The starting design was a nanobody set against a TraR/DksA family transcriptional regulator from Myxococcota. Both chains are numbered sequentially, without antibody-specific numbering.

Target sequence: MADKKNTTEASEDLDAFEYEEEAELTREDISRLREKLHAERESVKARIERHMAEAMADTDNLPDEMDIATRQSEQAYILRLADKEKKLLREIDHALGKFERGSYGVCEGTGDPIGLKRLELRPWTRYSIEYKEQLEREKGRHR

Starting nanobody: DVQLQASGGGSVQAGGSLRLSCVASQNVLNLGSSGWYRQVPGSQRERVALIGEVKILYAGSVEGRFTISRDNAKNSIYLQMNNLKPEDSAVYYCRAVTFRTYWGQGTQVTVSS

Modelled complex:
Amino acid sequence: MADKKNTTEASEDLDAFEYEEEAELTREDISRLREKLHAERESVKARIERHMAEAMADTDNLPDEMDIATRQSEQAYILRLADKEKKLLREIDHALGKFERGSYGVCEGTGDPIGLKRLELRPWTRYSIEYKEQLEREKGRHR
Amino acid sequence: DVQLQASGGGSVQAGGSLRLSCVASQNVLNLGSSGWYRQVPGSQRERVALIGEVKILYAGSVEGRFTISRDNAKNSIYLQMNNLKPEDSAVYYCRAVTFRTYWGQGTQVTVSS
């Protein structure tokens, strides 16, 4: 007569109620994310330089007027790409500055931790996923 | 090793005012974000007011009635609570978020009808 639900694991039923603190950033996390941001910063800078060189160097030997107009269109496109990468570079620099101010990993929208998982994927992010989803819900109201 | 100490709670009649204070043992309230949260037993802790890196935020239910402020020289933040309502009754906690999250111990606010 063994009534044995005594061996049933009940701990899994309560995981929905535990506040899962996103891991506070350990010293190792901070160092690794900072290094990752520096590496990404250098990668973005190199891409910007490459695009700028491509935009400037490719027109010298084509005196045909149609080829010149085509090249100017390509230059504008390449410079637009470089401009997007310059914006990313500014976000990376902003994130690096947060290490100096002690605010790295803090969501600028809610003041909550962004969370290690999101920071590992996008170390320059300003906002938590929760905040971004909140903003999309507010923008998605009718019309 | 960082301690946040909240004080200033108490009992008041509806329409009254209270001022909460939170003092940090180290300089964590002027880094990252700091603010006030409240909790009614059986409910989740909710954000009331926050001084972030970029902006100050209030819960909609307290906007216009509560004012958060910071005094960096005293390692302190404050919550001025005016026109209090019974719905504001809760334990109020201060919080600082830097690389870590720090919580103060709560201070009880009770607003009578």
């Amino acid at each position: 007569m063994a009534d044995k639900k005594n061996t049933t694991e009940a701990s899994e039923d309560l995981d929905a109620f535990e506040y899962e603190e996103e891991a506070e950033l350990t010293r190792e996390d901070i160092s690794r994310l900072r290094e990752k941001l520096h590496a990404e910063r250098e990668s973005v800078k190199a891409r910007i330089e490459r695009h700028m060189a491509e935009a400037m160097a490719d027109t010298d030997n084509l005196p045909d007027e149609m080829d010149i107009a085509t090249r100017q269109s390509e230059q504008a496109y390449i410079l637009r790409l470089a401009d997007k990468e310059k914006k990313l570079l500014r976000e990376i620099d902003h994130a690096l500055g947060k290490f100096e101010r002690g605010s790295y990993g803090v969501c600028e929208g809610t003041g909550d931790p962004i969370g290690l998982k999101r920071l590992e994927l996008r170390p320059w992010t300003r906002y938590s996923i929760e905040y971004k989803e909140q903003l999309e819900r507010e923008k998605g109201r009718h019309r | 090793d960082v301690q946040l100490q909240a004080s200033g709670g108490g009992s008041v009649q509806a329409g009254g005012s209270l001022r909460l204070s939170c003092v940090a043992s180290q300089n964590v309230l002027n880094l990252g974000s700091s603010g006030w949260y409240r909790q009614v037993p059986g409910s989740q802790r909710e954000r009331v007011a926050l001084i972030g890196e970029v902006k100050i935020l209030y819960a909609g239910s307290v906007e216009g009635r509560f004012t958060i402020s910071r005094d960096n020289a005293k390692n302190s933040i404050y919550l001025q609570m005016n026109n209090l309502k019974p719905e504001d009754s809760a334990v109020y906690y201060c919080r600082a978020v830097t690389f870590r999250t720090y919580w103060g111990q709560g201070t009880q606010v009770t607003v009578s009808s």

The nanobody sat mainly over the target loop running from Gly102 to Pro113. Its Arg47 and Arg95 formed salt bridges with target Asp112, to which its Tyr37 hydrogen-bonded. Its CDR2 reached target Arg101, Ser103 and Tyr131, while CDR3 extended to target Glu24, Leu25 and Ile30. All structures and outcomes here were computed, and none rests on a measured affinity. Each variant was built on, and compared with, the current lead, initially this design.

Swapping arginine 95 to phenylalanine in CDR3 was expected to reduce affinity sharply. The arginine had paired with target Asp112, and the variant could not be placed reliably. A phenyl ring offers a carboxylate neither charge nor hydrogen bonds, so losing that pairing was the likely cause.

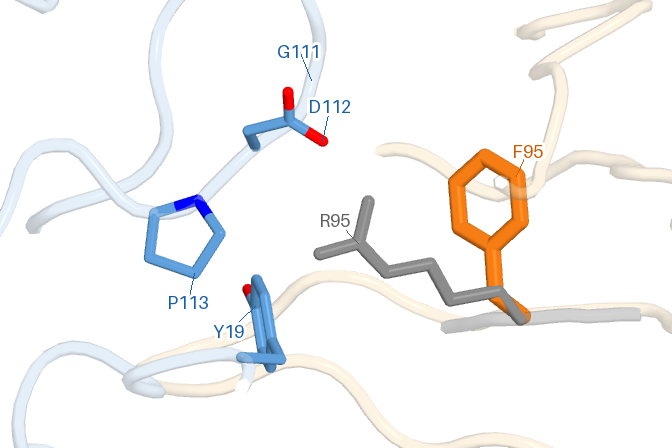
Arginine 95 to phenylalanine, overlaid on the earlier pose near target Asp112 and Pro113, with the old side chain gray, the new one orange and target residues blue. These views use one predicted model apiece and draw its polar contacts as dashes; the description keeps to bonds found in a majority of the models.

With serine 33 to glutamine and valine 97 to glutamate, predicted affinity fell steeply. Ser33, in CDR1, had hydrogen-bonded to the backbone of target Gly111, and Val97 had rested against target Val106 and Pro113. No dependable pose emerged. Crowding at Gly111 or a charge on that nonpolar patch could each have been responsible.

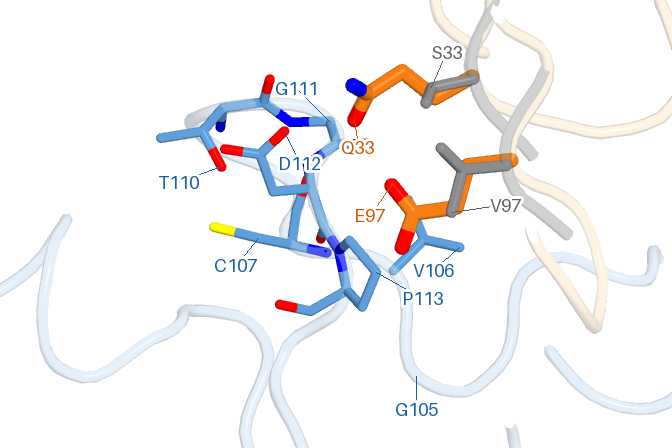
Serine 33 to glutamine and valine 97 to glutamate, overlaid on the earlier pose near target Val106, Gly111 and Pro113.

Valine 97 to threonine, together with phenylalanine 99 to leucine, also brought a large drop in predicted affinity. The binder's Phe99 had lain against target Ile30, Phe99 and Gly102, with a backbone hydrogen bond to target Leu25. The variant's placement was uncertain. Both swaps trimmed nonpolar surface from CDR3, which may have weakened its hold, but their effects were not separated.

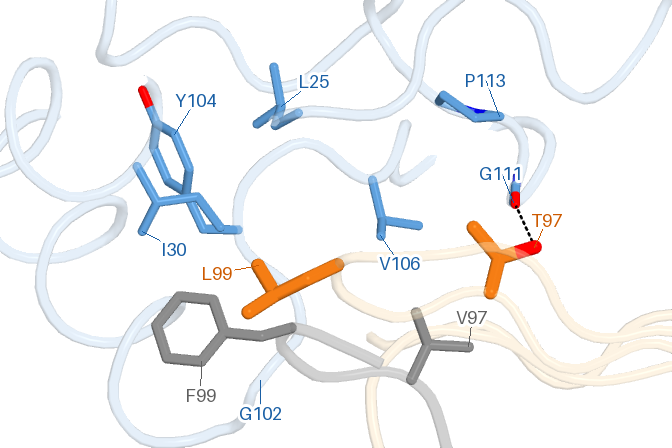
Valine 97 to threonine and phenylalanine 99 to leucine, with target Leu25, Ile30, Val106 and Pro113.

Leucine 57 to lysine, in CDR2, left predicted affinity essentially unchanged. The leucine had only grazed target Gly109 and Thr110, whereas the lysine hydrogen-bonded to the Gly109 backbone. The pose shifted, however, and binder Val97 lost contact with target Val106, possibly cancelling the gain. The swap was not kept.

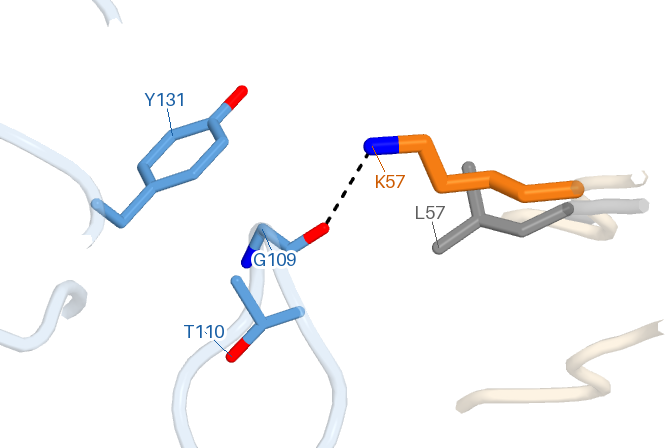
Leucine 57 to lysine, with target Gly109, Thr110 and Tyr131.

A variant combining glycine 32 to asparagine and arginine 100 to histidine was expected to reduce affinity greatly. Gly32 had skimmed target Arg101, Gly102 and Ser103, and Arg100 had formed a salt bridge with target Glu24. No convincing complex was obtained. A shorter, mostly neutral histidine would struggle to keep that bridge, and replacing glycine may have strained CDR1.

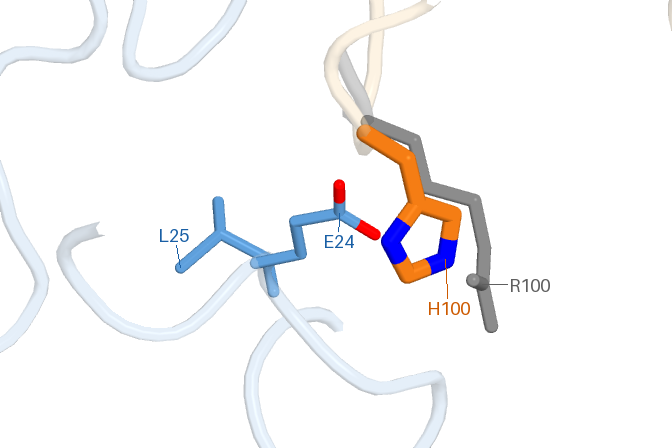
Arginine 100 to histidine, overlaid on the earlier pose near target Glu24 and Leu25.

Predicted affinity fell markedly with serine 33 to leucine and valine 54 to alanine, and the binding mode was unresolved. Leucine could not supply the serine hydroxyl's bond to target Gly111, while Val54 had only brushed target Glu108. That made position 33 the likelier cause, although it was not tested alone.

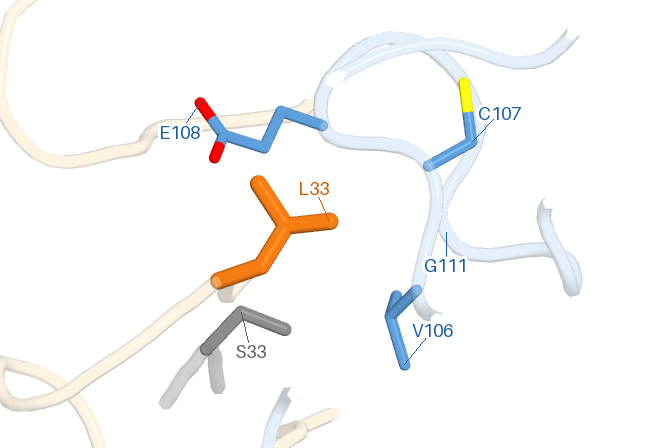
Serine 33 to leucine, with target Val106, Glu108 and Gly111.

Leucine 31 to arginine, paired with glycine 52 to threonine, was expected to enhance affinity. Leu31 had made only glancing contact with target Arg101 and Gly102, whereas the arginine settled against Gly102. Thr52 came lightly against target Glu108 and Gly111, where the glycine had made no steady contact. A closer fit at either position could have helped, and this variant became the current lead.

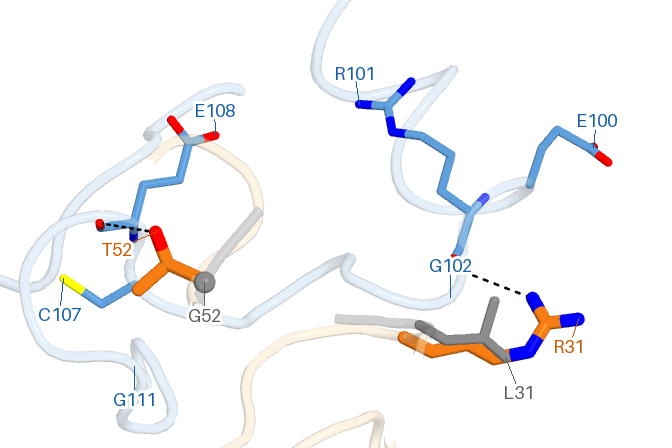
Leucine 31 to arginine and glycine 52 to threonine, with target Arg101, Gly102, Glu108 and Gly111.

Leucine 57 to methionine with arginine 95 to phenylalanine lowered predicted affinity substantially. In a shifted pose, Met57 met target Thr110 and binder Lys55 met target Gly109, but Phe95 found no lasting partner. Given its earlier result alone, the swap at 95 probably dominated by removing the salt bridge to target Asp112.

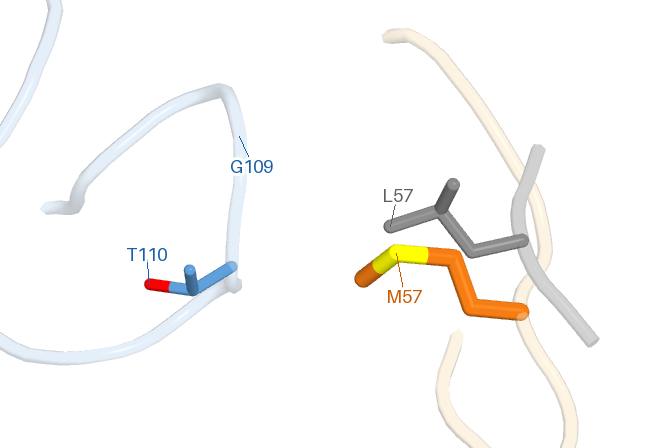
Leucine 57 to methionine, with target Gly109 and Thr110.

For arginine 31 to tyrosine and arginine 95 to tyrosine, the predicted loss of affinity was again large. The arginines had contacted target Gly102 and Asp112, respectively, and the variant had no trustworthy pose. Tyrosine can donate a hydrogen bond but lacks the positive charge that Asp112 appeared to favor, although the swap at 31 may also have contributed.

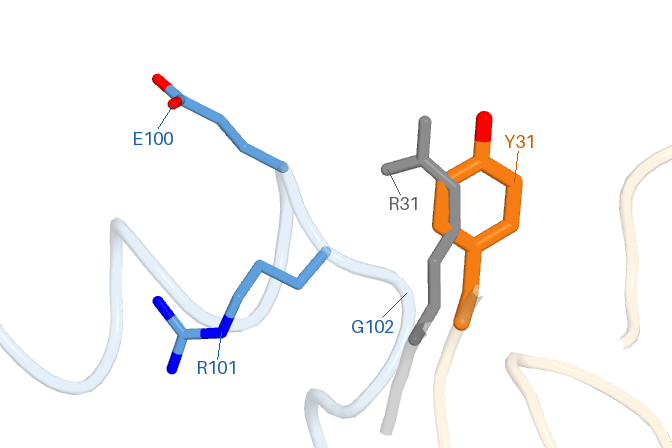
Arginine 31 to tyrosine, with target Glu100, Arg101 and Gly102.

Threonine 98 to histidine, on its own, was expected to reduce affinity severely. The threonine had lightly touched target Gly102, Tyr104 and Val106. As the pose shifted, the histidine and binder Phe99 pressed against Gly102, and binder Glu53 lost contact with target Lys98. The ring may have been too bulky here, but the contacts did not explain the size of the loss.

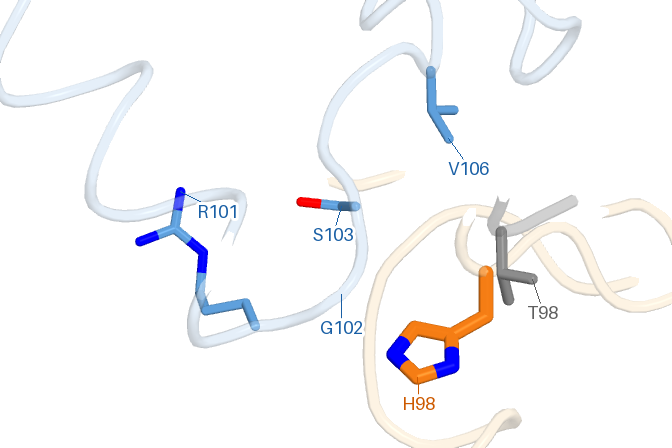
Threonine 98 to histidine, with target Gly102, Ser103 and Val106.

When arginine 31 to glutamine, serine 33 to leucine, arginine 95 to lysine and valine 97 to tyrosine were combined, predicted affinity fell heavily. The original residues had engaged target Gly102, Gly111, Asp112 and Pro113, in that order, and no reliable arrangement replaced them. Lysine kept the charge at 95 but not arginine's reach or forked hydrogen bonding. With so many changes, none could be singled out.

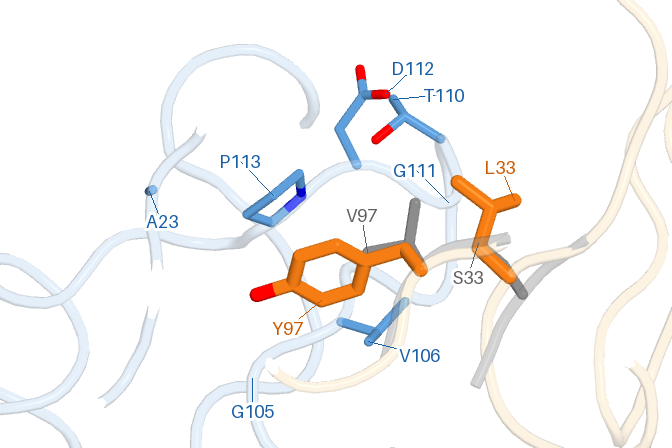
Valine 97 to tyrosine and serine 33 to leucine, overlaid on the earlier pose near target Ala23, Val106, Gly111 and Pro113.

Glycine 32 to lysine plus threonine 98 to isoleucine produced a steep decline in predicted affinity, leaving the pose in doubt. Both original residues had sat at the edge of contact with target Gly102 and Val106. As with the earlier swaps at these positions, larger side chains may have lacked room.

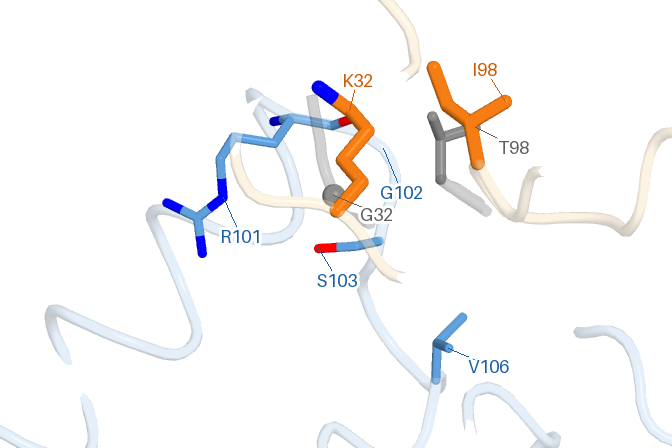
Glycine 32 to lysine and threonine 98 to isoleucine, with target Gly102, Ser103 and Val106.

Predicted affinity rose with leucine 50 to asparagine in CDR2. Leucine had simply leaned on target Thr110, whereas asparagine hydrogen-bonded to its backbone. Binder Arg45, Thr52 and Lys55 also gained contact with target Phe17, Thr110 and Gly109, respectively. An amide of similar size to leucine apparently suited the loop's exposed backbone better, and this variant took over as the current lead.

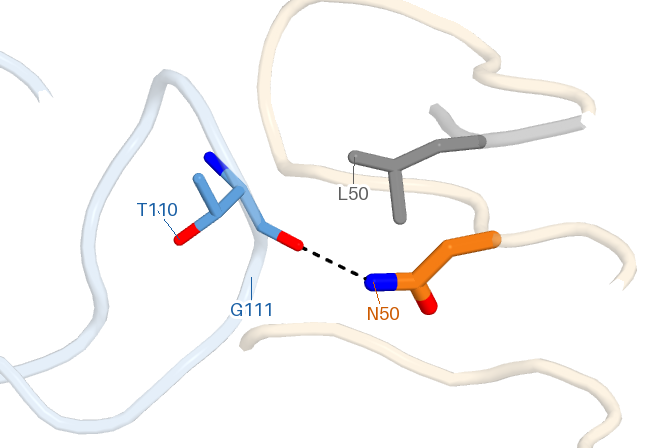
Leucine 50 to asparagine, with target Thr110 and Gly111.

Serine 33 to tyrosine, threonine 52 to serine, glutamate 53 to tryptophan and threonine 101 to lysine were together expected to reduce affinity drastically. Glu53 had formed a salt bridge with target Arg101 and a hydrogen bond with target Ser103, while Ser33 and Thr52 had bonded to the loop backbone. Thr101 had been peripheral. The variant could not be positioned with confidence, plausibly because large rings replaced close polar contacts at 33 and 53.

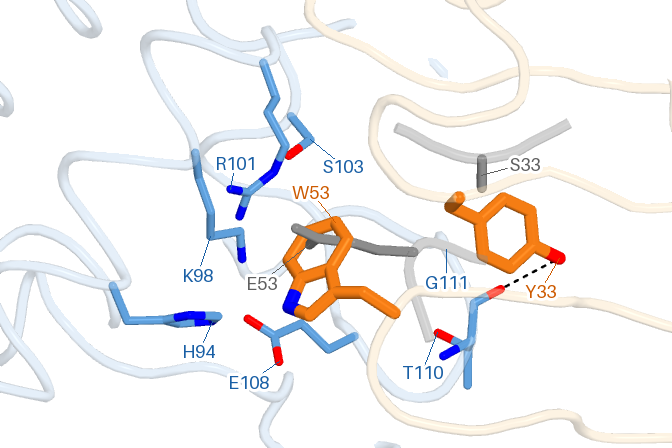
Glutamate 53 to tryptophan and serine 33 to tyrosine, with target Arg101, Ser103 and Gly111.

Phenylalanine 99 to tyrosine made no appreciable difference to predicted affinity. Tyrosine preserved the backbone bond to target Leu25 and the contacts with target Ile30 and Tyr104, and added packing against Leu25. Meanwhile, binder Arg45 and Trp103 lost touch with target Phe17. The site seemed to accept either ring, and phenylalanine was retained.

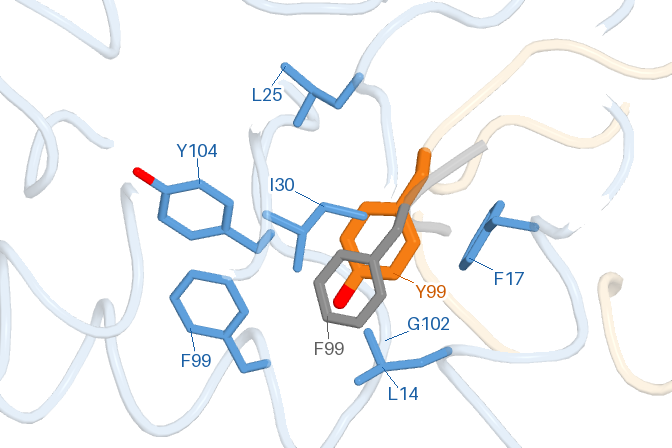
Phenylalanine 99 to tyrosine, with target Phe17, Leu25, Ile30 and Tyr104.

With glutamate 53 to aspartate, leucine 57 to tyrosine, valine 97 to tyrosine and threonine 101 to serine, predicted affinity rose. The shorter Asp53 kept the bonds to target Arg101 and Ser103 without lying close to the like-charged target Glu108. Tyr57 maintained contact with target Thr110. Tyr97 covered target Val106 and Pro113, as valine had, and also reached target Ala23 and hydrogen-bonded to its backbone. Ser101 gained a hydrogen bond to target Glu20, although binder Thr52 lost its hold on target Glu108 and Thr110.

No single swap could be credited, and all four were carried forward. The presence of Tyr97 here suggested that its companion swaps had caused its earlier poor result.

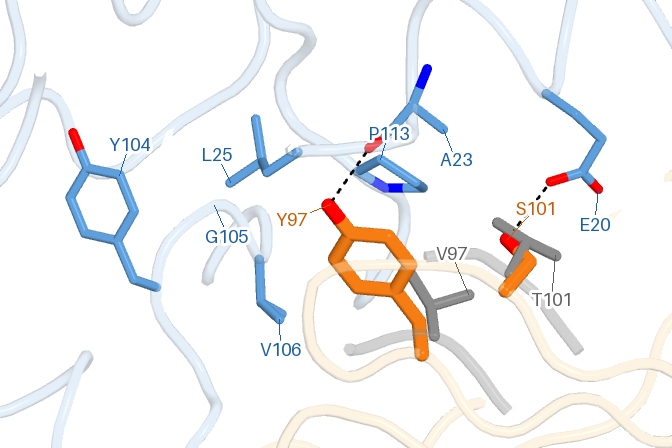
Valine 97 to tyrosine and threonine 101 to serine, with target Glu20, Ala23, Val106 and Pro113.

This variant was the best overall, with a confidently modelled interface and a predicted affinity far above that of the start. It carried Arg31, Asn50, Thr52, Asp53, Tyr57, Tyr97 and Ser101.

Final nanobody: DVQLQASGGGSVQAGGSLRLSCVASQNVLNRGSSGWYRQVPGSQRERVANITDVKIYYAGSVEGRFTISRDNAKNSIYLQMNNLKPEDSAVYYCRAYTFRSYWGQGTQVTVSS

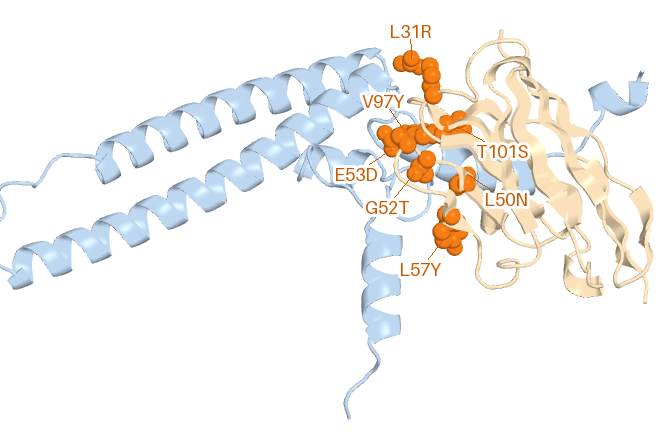
The whole final complex, with the target pale blue, the binder pale orange and the side chains that differ from the start as orange spheres.

Overall, the predictions favored a binder that surrounded target Asp112 with Arg95, Arg47 and Tyr37, and met the neighboring Thr110 and Gly111 backbone with compact polar side chains at 50 and 33. They also favored an acid at 53 facing target Arg101 and Ser103. In CDR3, the preferred arrangement had tyrosine at 97 spanning target Val106, Pro113 and Ala23, an aromatic ring at 99 beside target Ile30, arginine at 100 by target Glu24 and serine at 101 by target Glu20. Arginine at 31 and threonine at 52 were favored as a pair, and position 57 was comparatively tolerant.

The clearest changes to avoid were an aromatic ring in place of Arg95 and histidine in place of Thr98. Larger residues at 32 or 33, and glutamate or threonine at 97, were also associated with lower predicted affinity, although only in combination with other swaps.